# Shaping a minibinder against an archaeal peroxiredoxin

The target is a peroxiredoxin from Candidatus Nanohaloarchaea, a member of a family of peroxide-reducing enzymes. The binder is a helical miniprotein of 76 residues.

Target sequence: MVEVGEKAPFFSEMKVGGESDEFVLERKLDFGPVVLAFFPAAFSSPCEEEFDKLKNLSKSLSRSQGHVVGVSADSPFCLEKFREDKEVDFDLVSDMGGRVSSSYGVKVDIPELGLYGVSNRSVFVLDAEGNVIFKWAAENPAEQPDMDRVRKEVKSLSR

Starting binder: MADEEYRLTERQFVRKAREILELYRETGERKAFERLYAVLVASVDGDGYRRADGELVPADEVLREADEAIARIRAR

Folding the sequences together gives this model.
Amino acid sequence: MVEVGEKAPFFSEMKVGGESDEFVLERKLDFGPVVLAFFPAAFSSPCEEEFDKLKNLSKSLSRSQGHVVGVSADSPFCLEKFREDKEVDFDLVSDMGGRVSSSYGVKVDIPELGLYGVSNRSVFVLDAEGNVIFKWAAENPAEQPDMDRVRKEVKSLSR
Amino acid sequence: MADEEYRLTERQFVRKAREILELYRETGERKAFERLYAVLVASVDGDGYRRADGELVPADEVLREADEAIARIRAR
């Protein structure tokens, strides 16, 4: 798993949201810190509940130049529908095949849910230089991140 | 390295993936595009794309078949 103080693995993948269909982490970081929120599967109840919190986080970071980005192994077609249905206002990256989750050390199988090669629920906060300043990963499928802690970590960078 | 004949470059992947995503938005043809996208993902990673019989498919053949599938959908 990527550690705090390390340079985050850079990546490019297809995304939904905004004007471009391509997400390039290095370019996103030109606009400020990034919160990478990995999640197992769109349209699951735990992910839908987490996304209500991520939407609130995204809105609260607008003045801090922080950007929330969701990452899952779902197809961009699935993510586009999910983004529309949940009225998500940030980019969702399609990591089908798990190249990004593997490089971050968060690719898992959850056989009890029939999910294989998905992203474990996790959060990485990256500063504008791509350094990992905070990480969190779920130890079980029901666990969710502390969004107040994530917000504080991002806001600490704007100072 | 040994996979250059059988792997799409990242540029080839992004170009084709963007094309099918745009066409999906225009047509709503999810099932055909999900399969095609999964083939593209397999073609850019690991050893490349394998058919059900285990045949490893050259990258240029993957792109040609993708173009044929796209053309069929556009003709509807």
């Amino acid at each position: 798993m990527v550690e705090v103080g390390e340079k985050a693995p850079f990546f490019s993948e297809m995304k939904v949201g905004g004007e471009s269909d391509e997400f390039v982490l290095e370019r996103k970081l030109d606009f400020g810190p990034v919160v990478l929120a990995f999640f197992p599967a769109a349209f699951s109840s735990p992910c839908e509940e987490e996304f209500d919190k991520l939407k609130n986080l995204s809105k609260s970071l607008s003045r801090s130049q922080g950007h929330v980005v969701g990452v899952s192994a779902d197809s961009p077609f699935c993510l586009e529908k999910f983004r529309e249905d949940k009225e998500v206002d940030f980019d969702l990256v399609s990591d089908m095949g798990g190249r990004v989750s593997s490089s971050y050390g968060v690719k898992v199988d959850i056989p009890e849910l029939g999910l294989y090669g998905v992203s474990n629920r996790s959060v990485f906060v990256l500063d504008a230089e791509g350094n990992v300043i905070f990480k969190w990963a779920a130890e079980n499928p029901a666990e969710q991140p502390d969004m107040d802690r994530v917000r504080k970590e991002v806001k600490s960078l704007s100072r | 390295m040994a996979d250059e004949e059988y792997r799409l470059t990242e540029r080839q992947f992004v170009r084709k993936a963007r094309e099918i995503l745009e066409l999906y938005r225009e047509t709503g043809e999810r099932k055909a595009f999900e399969r095609l996208y999964a083939v593209l993902v397999a073609s850019v990673d690991g050893d490349g794309y394998r058919r059900a019989d285990g045949e490893l498919v050259p990258a240029d053949e993957v792109l040609r078949e993708a173009d044929e599938a796209i053309a069929r959908i556009r003709a509807r």

The site on the target combines a strand stretch from Ser12 to Val16, the region from Ser75 to Lys81, and nearby Asp21, Glu22, Met96 and Arg99. The binder faces it with its second and third helices. Nothing here has been assayed: structures and effects on binding alike are a model's predictions.

Each mutant is compared with the parent sequence, meaning the best design so far. Mutations always refer to the binder.

## 1. p.Ala38Leu

Ala38, in the third helix, only grazes target Met96. The mutant ranks far worse and is dropped. The model cannot place it reliably, so its contacts are unknown; leucine may need more room than this position offers.

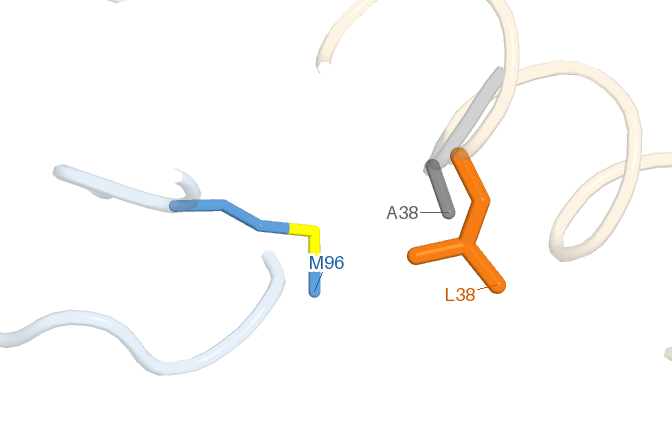
p.Ala38Leu near target Met96, with the old side chain gray, the new one orange and target residues blue, as in all close-ups. In every panel, a dashed line is a polar contact in that particular model; the text follows the consensus of the predictions, so the two can differ.

## 2. p.Ala17Gly + p.Leu21Ala

In the second helix, Ala17 rests against target Met14, and Leu21 against target Asp21 and Phe77. Computed binding drops sharply, so the parent sequence stays. No dependable pose emerges. Both mutations remove nonpolar surface, a plausible cause, though their effects cannot be separated here.

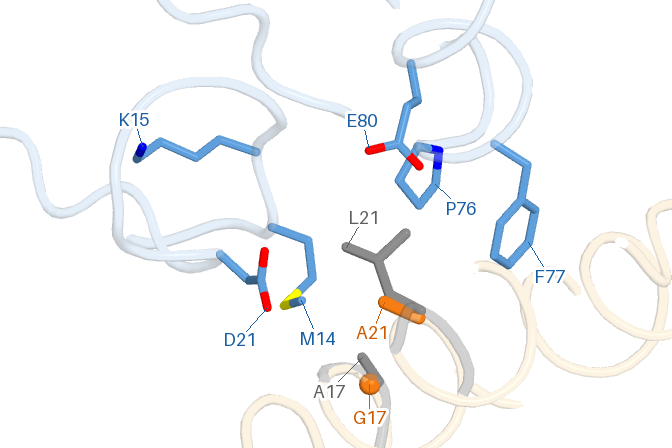
p.Ala17Gly + p.Leu21Ala laid onto the parent's pose, near target Met14, Asp21, Pro76 and Phe77.

## 3. p.Glu10Phe + p.Asp45Lys

Both original residues meet target Arg99: Glu10 through a salt bridge, Asp45 by contact from a loop. Predicted affinity is much lower, and neither mutation is kept. The docking is uncertain, but trading two acids for a ring and a positive charge probably suits an arginine poorly.

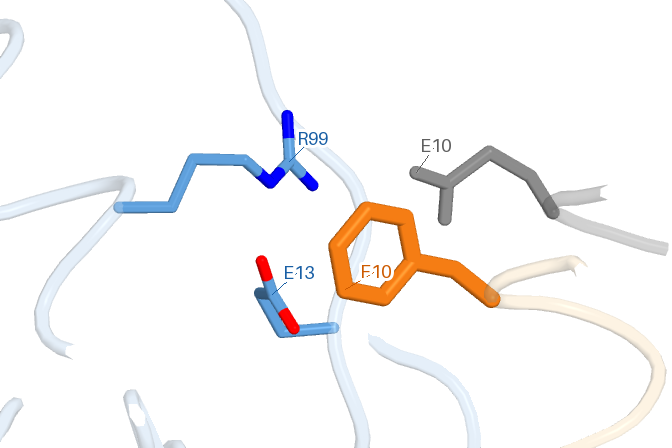
The p.Glu10Phe mutation beside target Glu13 and Arg99.

## 4. p.Asp45Trp

Asp45, the loop residue against target Arg99, now changes alone. By the model, this mutant is far less likely to bind, and it is discarded. It has no trustworthy pose. Tryptophan and the earlier lysine both remove a short acidic side chain, which may matter for charge pairing or for the loop's shape.

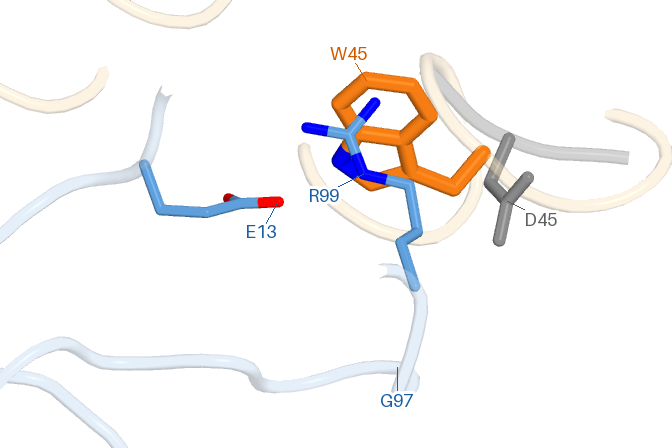
p.Asp45Trp laid onto the parent's pose, near target Glu13, Gly97 and Arg99.

## 5. p.Ala17Ile + p.Tyr37Phe

Ala17 touches target Met14, while Tyr37 reaches from the third helix to target Met14, Pro76, Phe77 and Met96. The pair ranks far below the parent sequence and is set aside. With no settled pose, crowding by isoleucine and loss of the tyrosine hydroxyl both remain possible explanations.

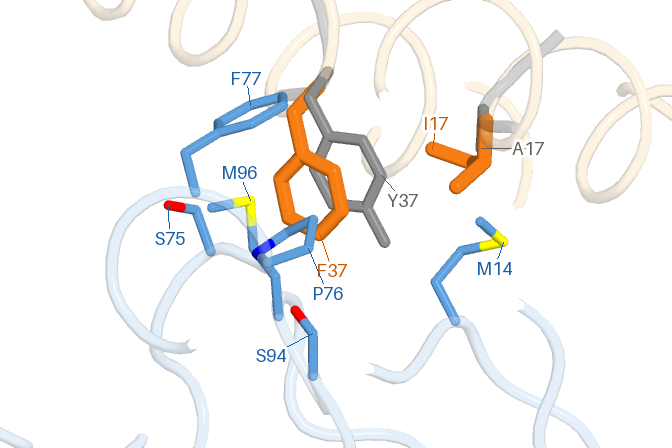
p.Ala17Ile + p.Tyr37Phe laid onto the parent's pose, among target Met14, Pro76, Phe77 and Met96.

## 6. p.Tyr24Leu

Tyr24, in the second helix, lies against target Phe77. The mutation is expected to reduce affinity greatly and is not retained. The modelled complex is unreliable, but leucine presumably cannot replace the reach and flat face of an aromatic ring.

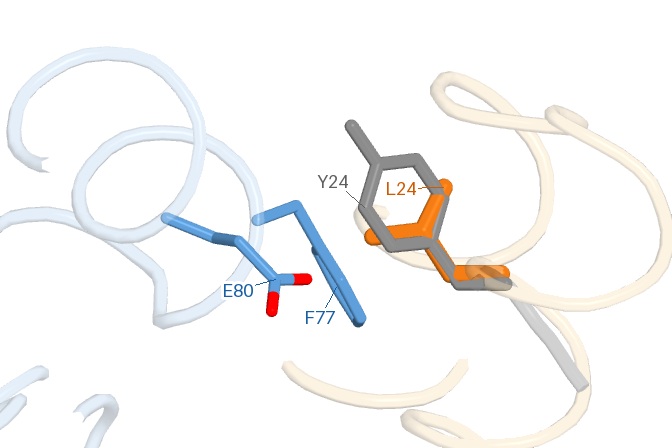
p.Tyr24Leu laid onto the parent's pose, beside target Phe77 and Glu80.

## 7. p.Leu21Gly + p.Glu34Pro

Leu21 contacts target Asp21 and Phe77; Glu34 hydrogen-bonds to target Ser75 and also touches Phe77. Computed binding goes down steeply, leaving the parent sequence in place. The model finds no convincing arrangement. Besides removing contacting side chains, glycine and proline both tend to destabilize helices, so either could be responsible.

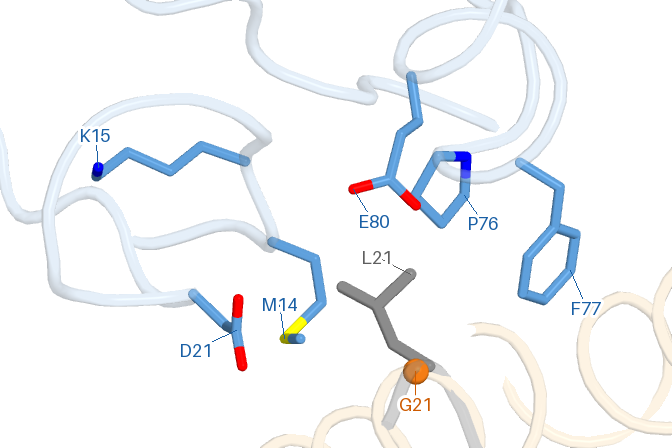
The p.Leu21Gly mutation laid onto the parent's pose, near target Met14, Asp21, Pro76 and Phe77.

## 8. p.Phe33Leu

Phe33, in the third helix, is another neighbor of target Phe77. This mutant ranks better and becomes the parent sequence. Leu33 keeps the same partner, so the contacts do not explain the gain. Perhaps a smaller hydrophobic side chain fits more easily beside the target's ring.

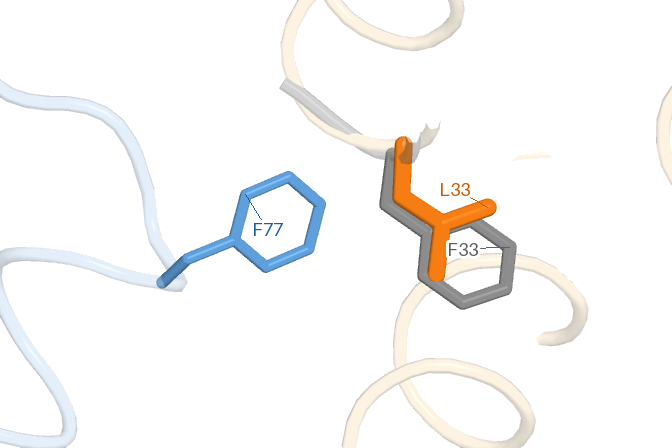
p.Phe33Leu against target Phe77.

## 9. p.Leu21Trp

In the new parent sequence, Leu21 touches target Asp21, Pro76 and Phe77. Predicted affinity is lower with tryptophan, so leucine stays. The pose is too uncertain to read, but the double ring may exceed the space available.

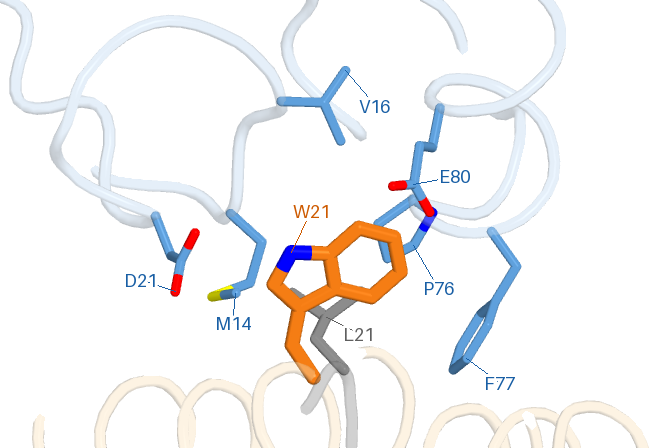
p.Leu21Trp among target Met14, Val16, Asp21, Pro76, Phe77 and Glu80.

## 10. p.Val14Leu + p.Ala17Gly

Along the second helix, Val14 meets target Glu22 and Ala17 meets target Met14. Computed binding goes up, and both mutations are carried forward.

Leu14 retains target Glu22 and extends along the strand to Ser12, Glu13 and Met14. Gly17 now only brushes target Met14, while binder Val44 gains contact with target Arg99. The longer leucine may cover more strand while glycine lets the helix settle closer, though neither is tested alone. Glycine is evidently acceptable in this setting, which points suspicion in mutant 2 toward p.Leu21Ala.

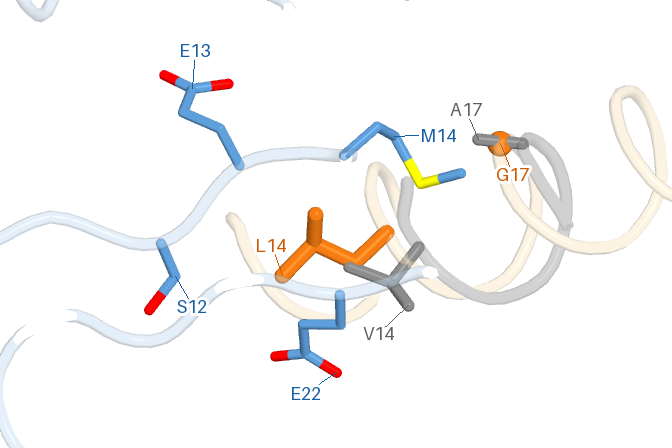
p.Val14Leu + p.Ala17Gly beside target Ser12, Glu13, Met14 and Glu22.

## 11. p.Leu21Ile + p.Tyr24Phe

Leu21 now touches target Met14, Asp21, Pro76 and Phe77, and Tyr24 still adjoins Phe77. The mutant is less likely to bind, by the model, and is not kept.

Ile21 holds on to target Met14 and Pro76 but loses Asp21 and Phe77, whereas Phe24 preserves its contact. Isoleucine's branching near the backbone may fit poorly, although the missing hydroxyl at position 24 could also contribute.

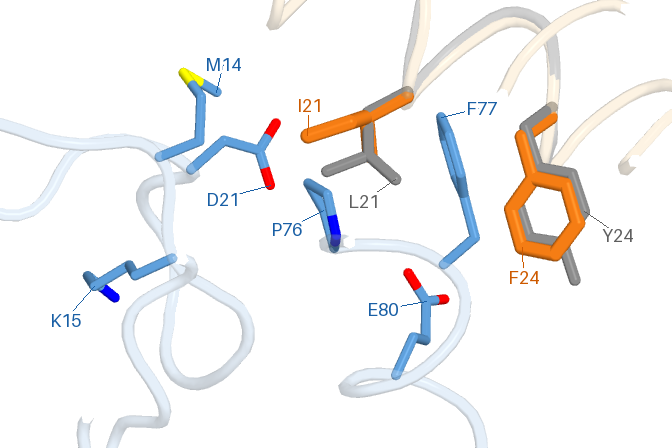
p.Leu21Ile + p.Tyr24Phe near target Met14, Asp21, Pro76 and Phe77.

## 12. p.Leu21Phe

The same Leu21, between target Met14, Asp21, Pro76 and Phe77, changes alone. The mutation is expected to enhance affinity and enters the parent sequence.

Phe21 gives up target Asp21, keeps the others and reaches Val16 and Glu80. Elsewhere, binder Ile20 slips away from target Phe77, and binder Arg25 loses its packing against target Glu80. A single ring seems to fill this largely hydrophobic space without tryptophan's excess bulk.

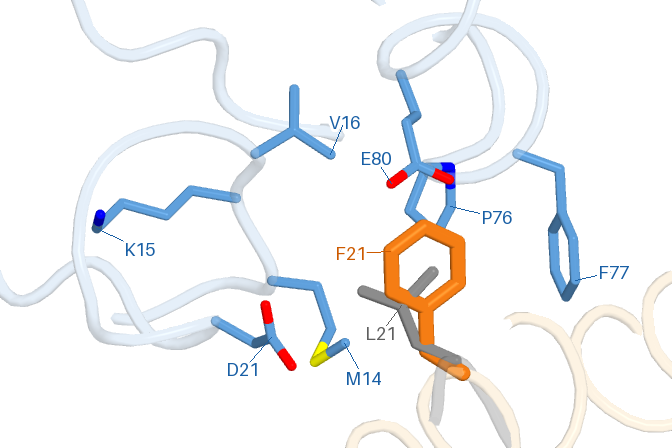
p.Leu21Phe among target Met14, Val16, Asp21, Pro76, Phe77 and Glu80.

## 13. p.Tyr24Leu

Tyr24 still lies against target Phe77, now with Phe21 nearby. Predicted affinity falls a long way, and tyrosine is retained.

Leu24 does touch target Phe77, and binder Glu10 gains a salt bridge to target Arg99. However, binder Arg18 loses contact with target Asp21, Arg25 its salt bridge to target Glu80, and Glu34 its hydrogen bond to target Ser75. Together with mutant 6, this suggests that tyrosine helps set the position of the whole binder.

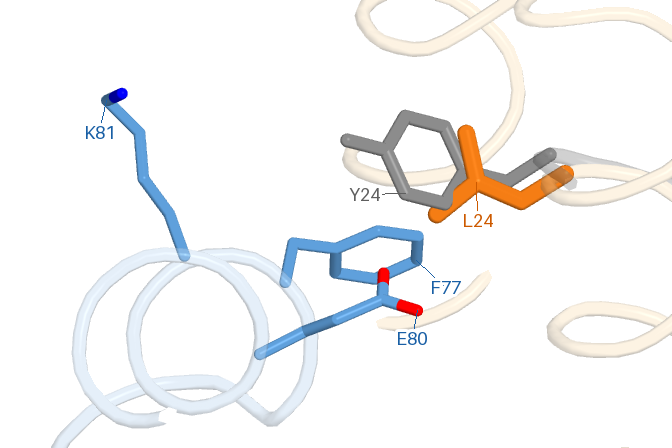
p.Tyr24Leu beside target Phe77, Glu80 and Lys81.

## 14. p.Arg18Met + p.Leu33Tyr

Arg18, in the second helix, contacts target Met14 and Asp21 and forms a salt bridge with target Glu22; Leu33 touches target Phe77. The mutant ranks much worse, and the parent sequence stands. No reliable pose is found. Methionine cannot make the salt bridge, and tyrosine restores a ring where leucine outranked phenylalanine, so both are suspects.

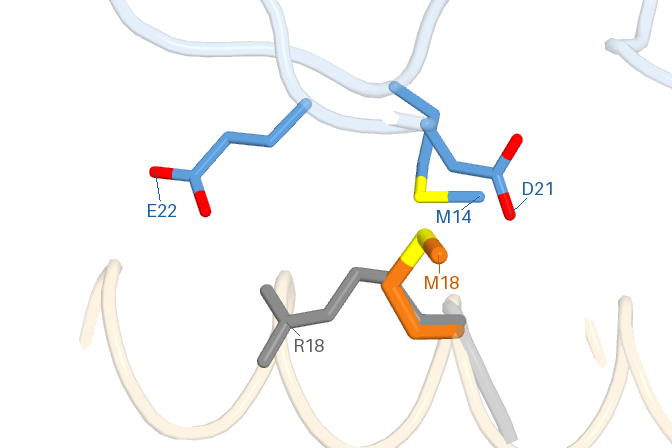
The p.Arg18Met mutation laid onto the parent's pose, near target Met14, Asp21 and Glu22.

## 15. p.Glu34Trp + p.Tyr37Met

Glu34 hydrogen-bonds to target Ser75 and touches Phe77, while Tyr37 spans target Met14, Pro76, Phe77 and Met96. Computed binding goes down heavily, and both mutations are dropped. The binder's placement is doubtful. Losing the carboxylate, adding bulk or removing a broadly contacting ring could each be the cause.

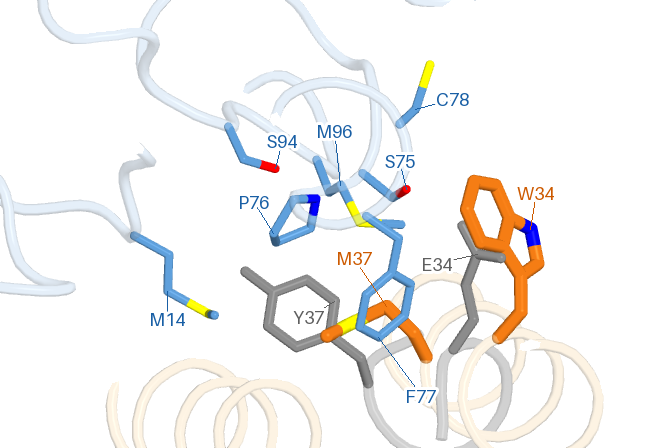
p.Glu34Trp + p.Tyr37Met laid onto the parent's pose, among target Met14, Ser75, Pro76, Phe77 and Met96.

## 16. p.Ile20Leu + p.Phe21Leu

Ile20 scarcely reaches target Phe77, and Phe21 contacts target Met14, Val16, Pro76, Phe77 and Glu80. Predicted affinity is higher, making this the parent sequence.

Leu20 now rests against target Phe77, and Leu21 recovers target Asp21 while releasing Val16 and Glu80. Binder Glu10 gains a salt bridge to target Arg99, Tyr24 reaches target Glu80, and Arg30 shifts from target Phe77 to Cys78; Leu14 loses target Ser12. Since phenylalanine outranked leucine at position 21 beside Ile20, the gain probably comes from Leu20 or from how the two leucines fit together.

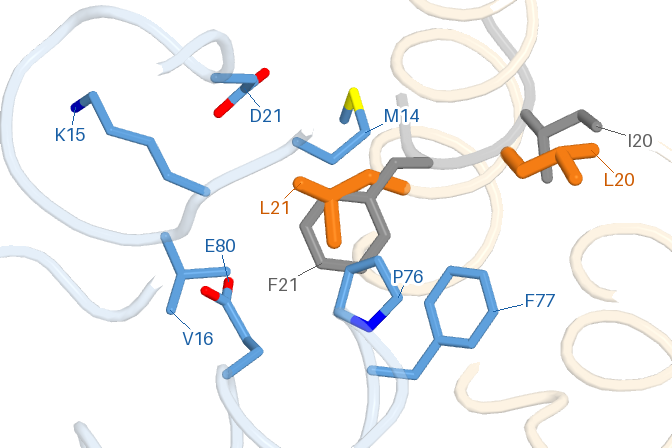
p.Ile20Leu + p.Phe21Leu near target Met14, Val16, Asp21, Pro76, Phe77 and Glu80.

## What this target wants from a binder

Mutant 16 is the best design overall, ranking far above the start with a confidently predicted interface. Its net change is p.Val14Leu + p.Ala17Gly + p.Ile20Leu + p.Phe33Leu.

Final binder: MADEEYRLTERQFLRKGRELLELYRETGERKALERLYAVLVASVDGDGYRRADGELVPADEVLREADEAIARIRAR

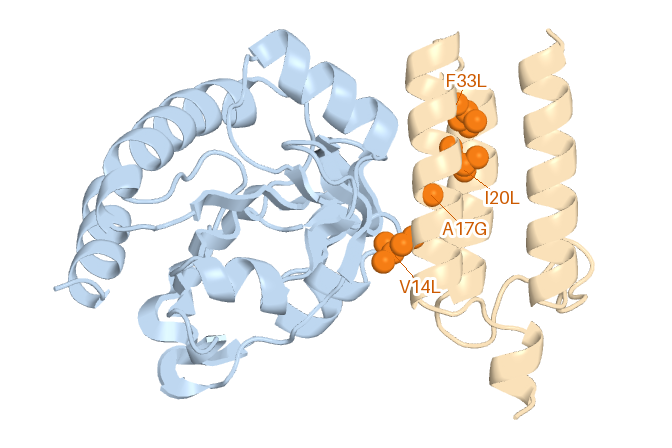
The final complex, with the target pale blue, the binder pale orange and side chains that differ from the start as orange spheres.

The predictions favor a fitted hydrophobic surround for target Phe77: leucines at binder positions 20 and 33, leucine or phenylalanine at 21 depending on its neighbor, and tyrosines at 24 and 37. Toward the target strand bearing Met14, they favor Leu14 paired with Gly17.

Around this center, the best model keeps complementary polar groups: binder Arg18 with target Glu22, Arg25 with target Asp21 and Glu80, Glu34 with target Ser75, and Glu10 and Asp45 with target Arg99. Of these, only Asp45 is changed alone, and Arg25 is never changed.

The clearest things to avoid, by the model, are leucine at 24 or 38 and tryptophan at 21 or 45. With less certainty, since the evidence comes from paired mutations, the predictions also discourage shrinking position 21, enlarging 17, replacing Tyr37 or removing the charged partners at the rim.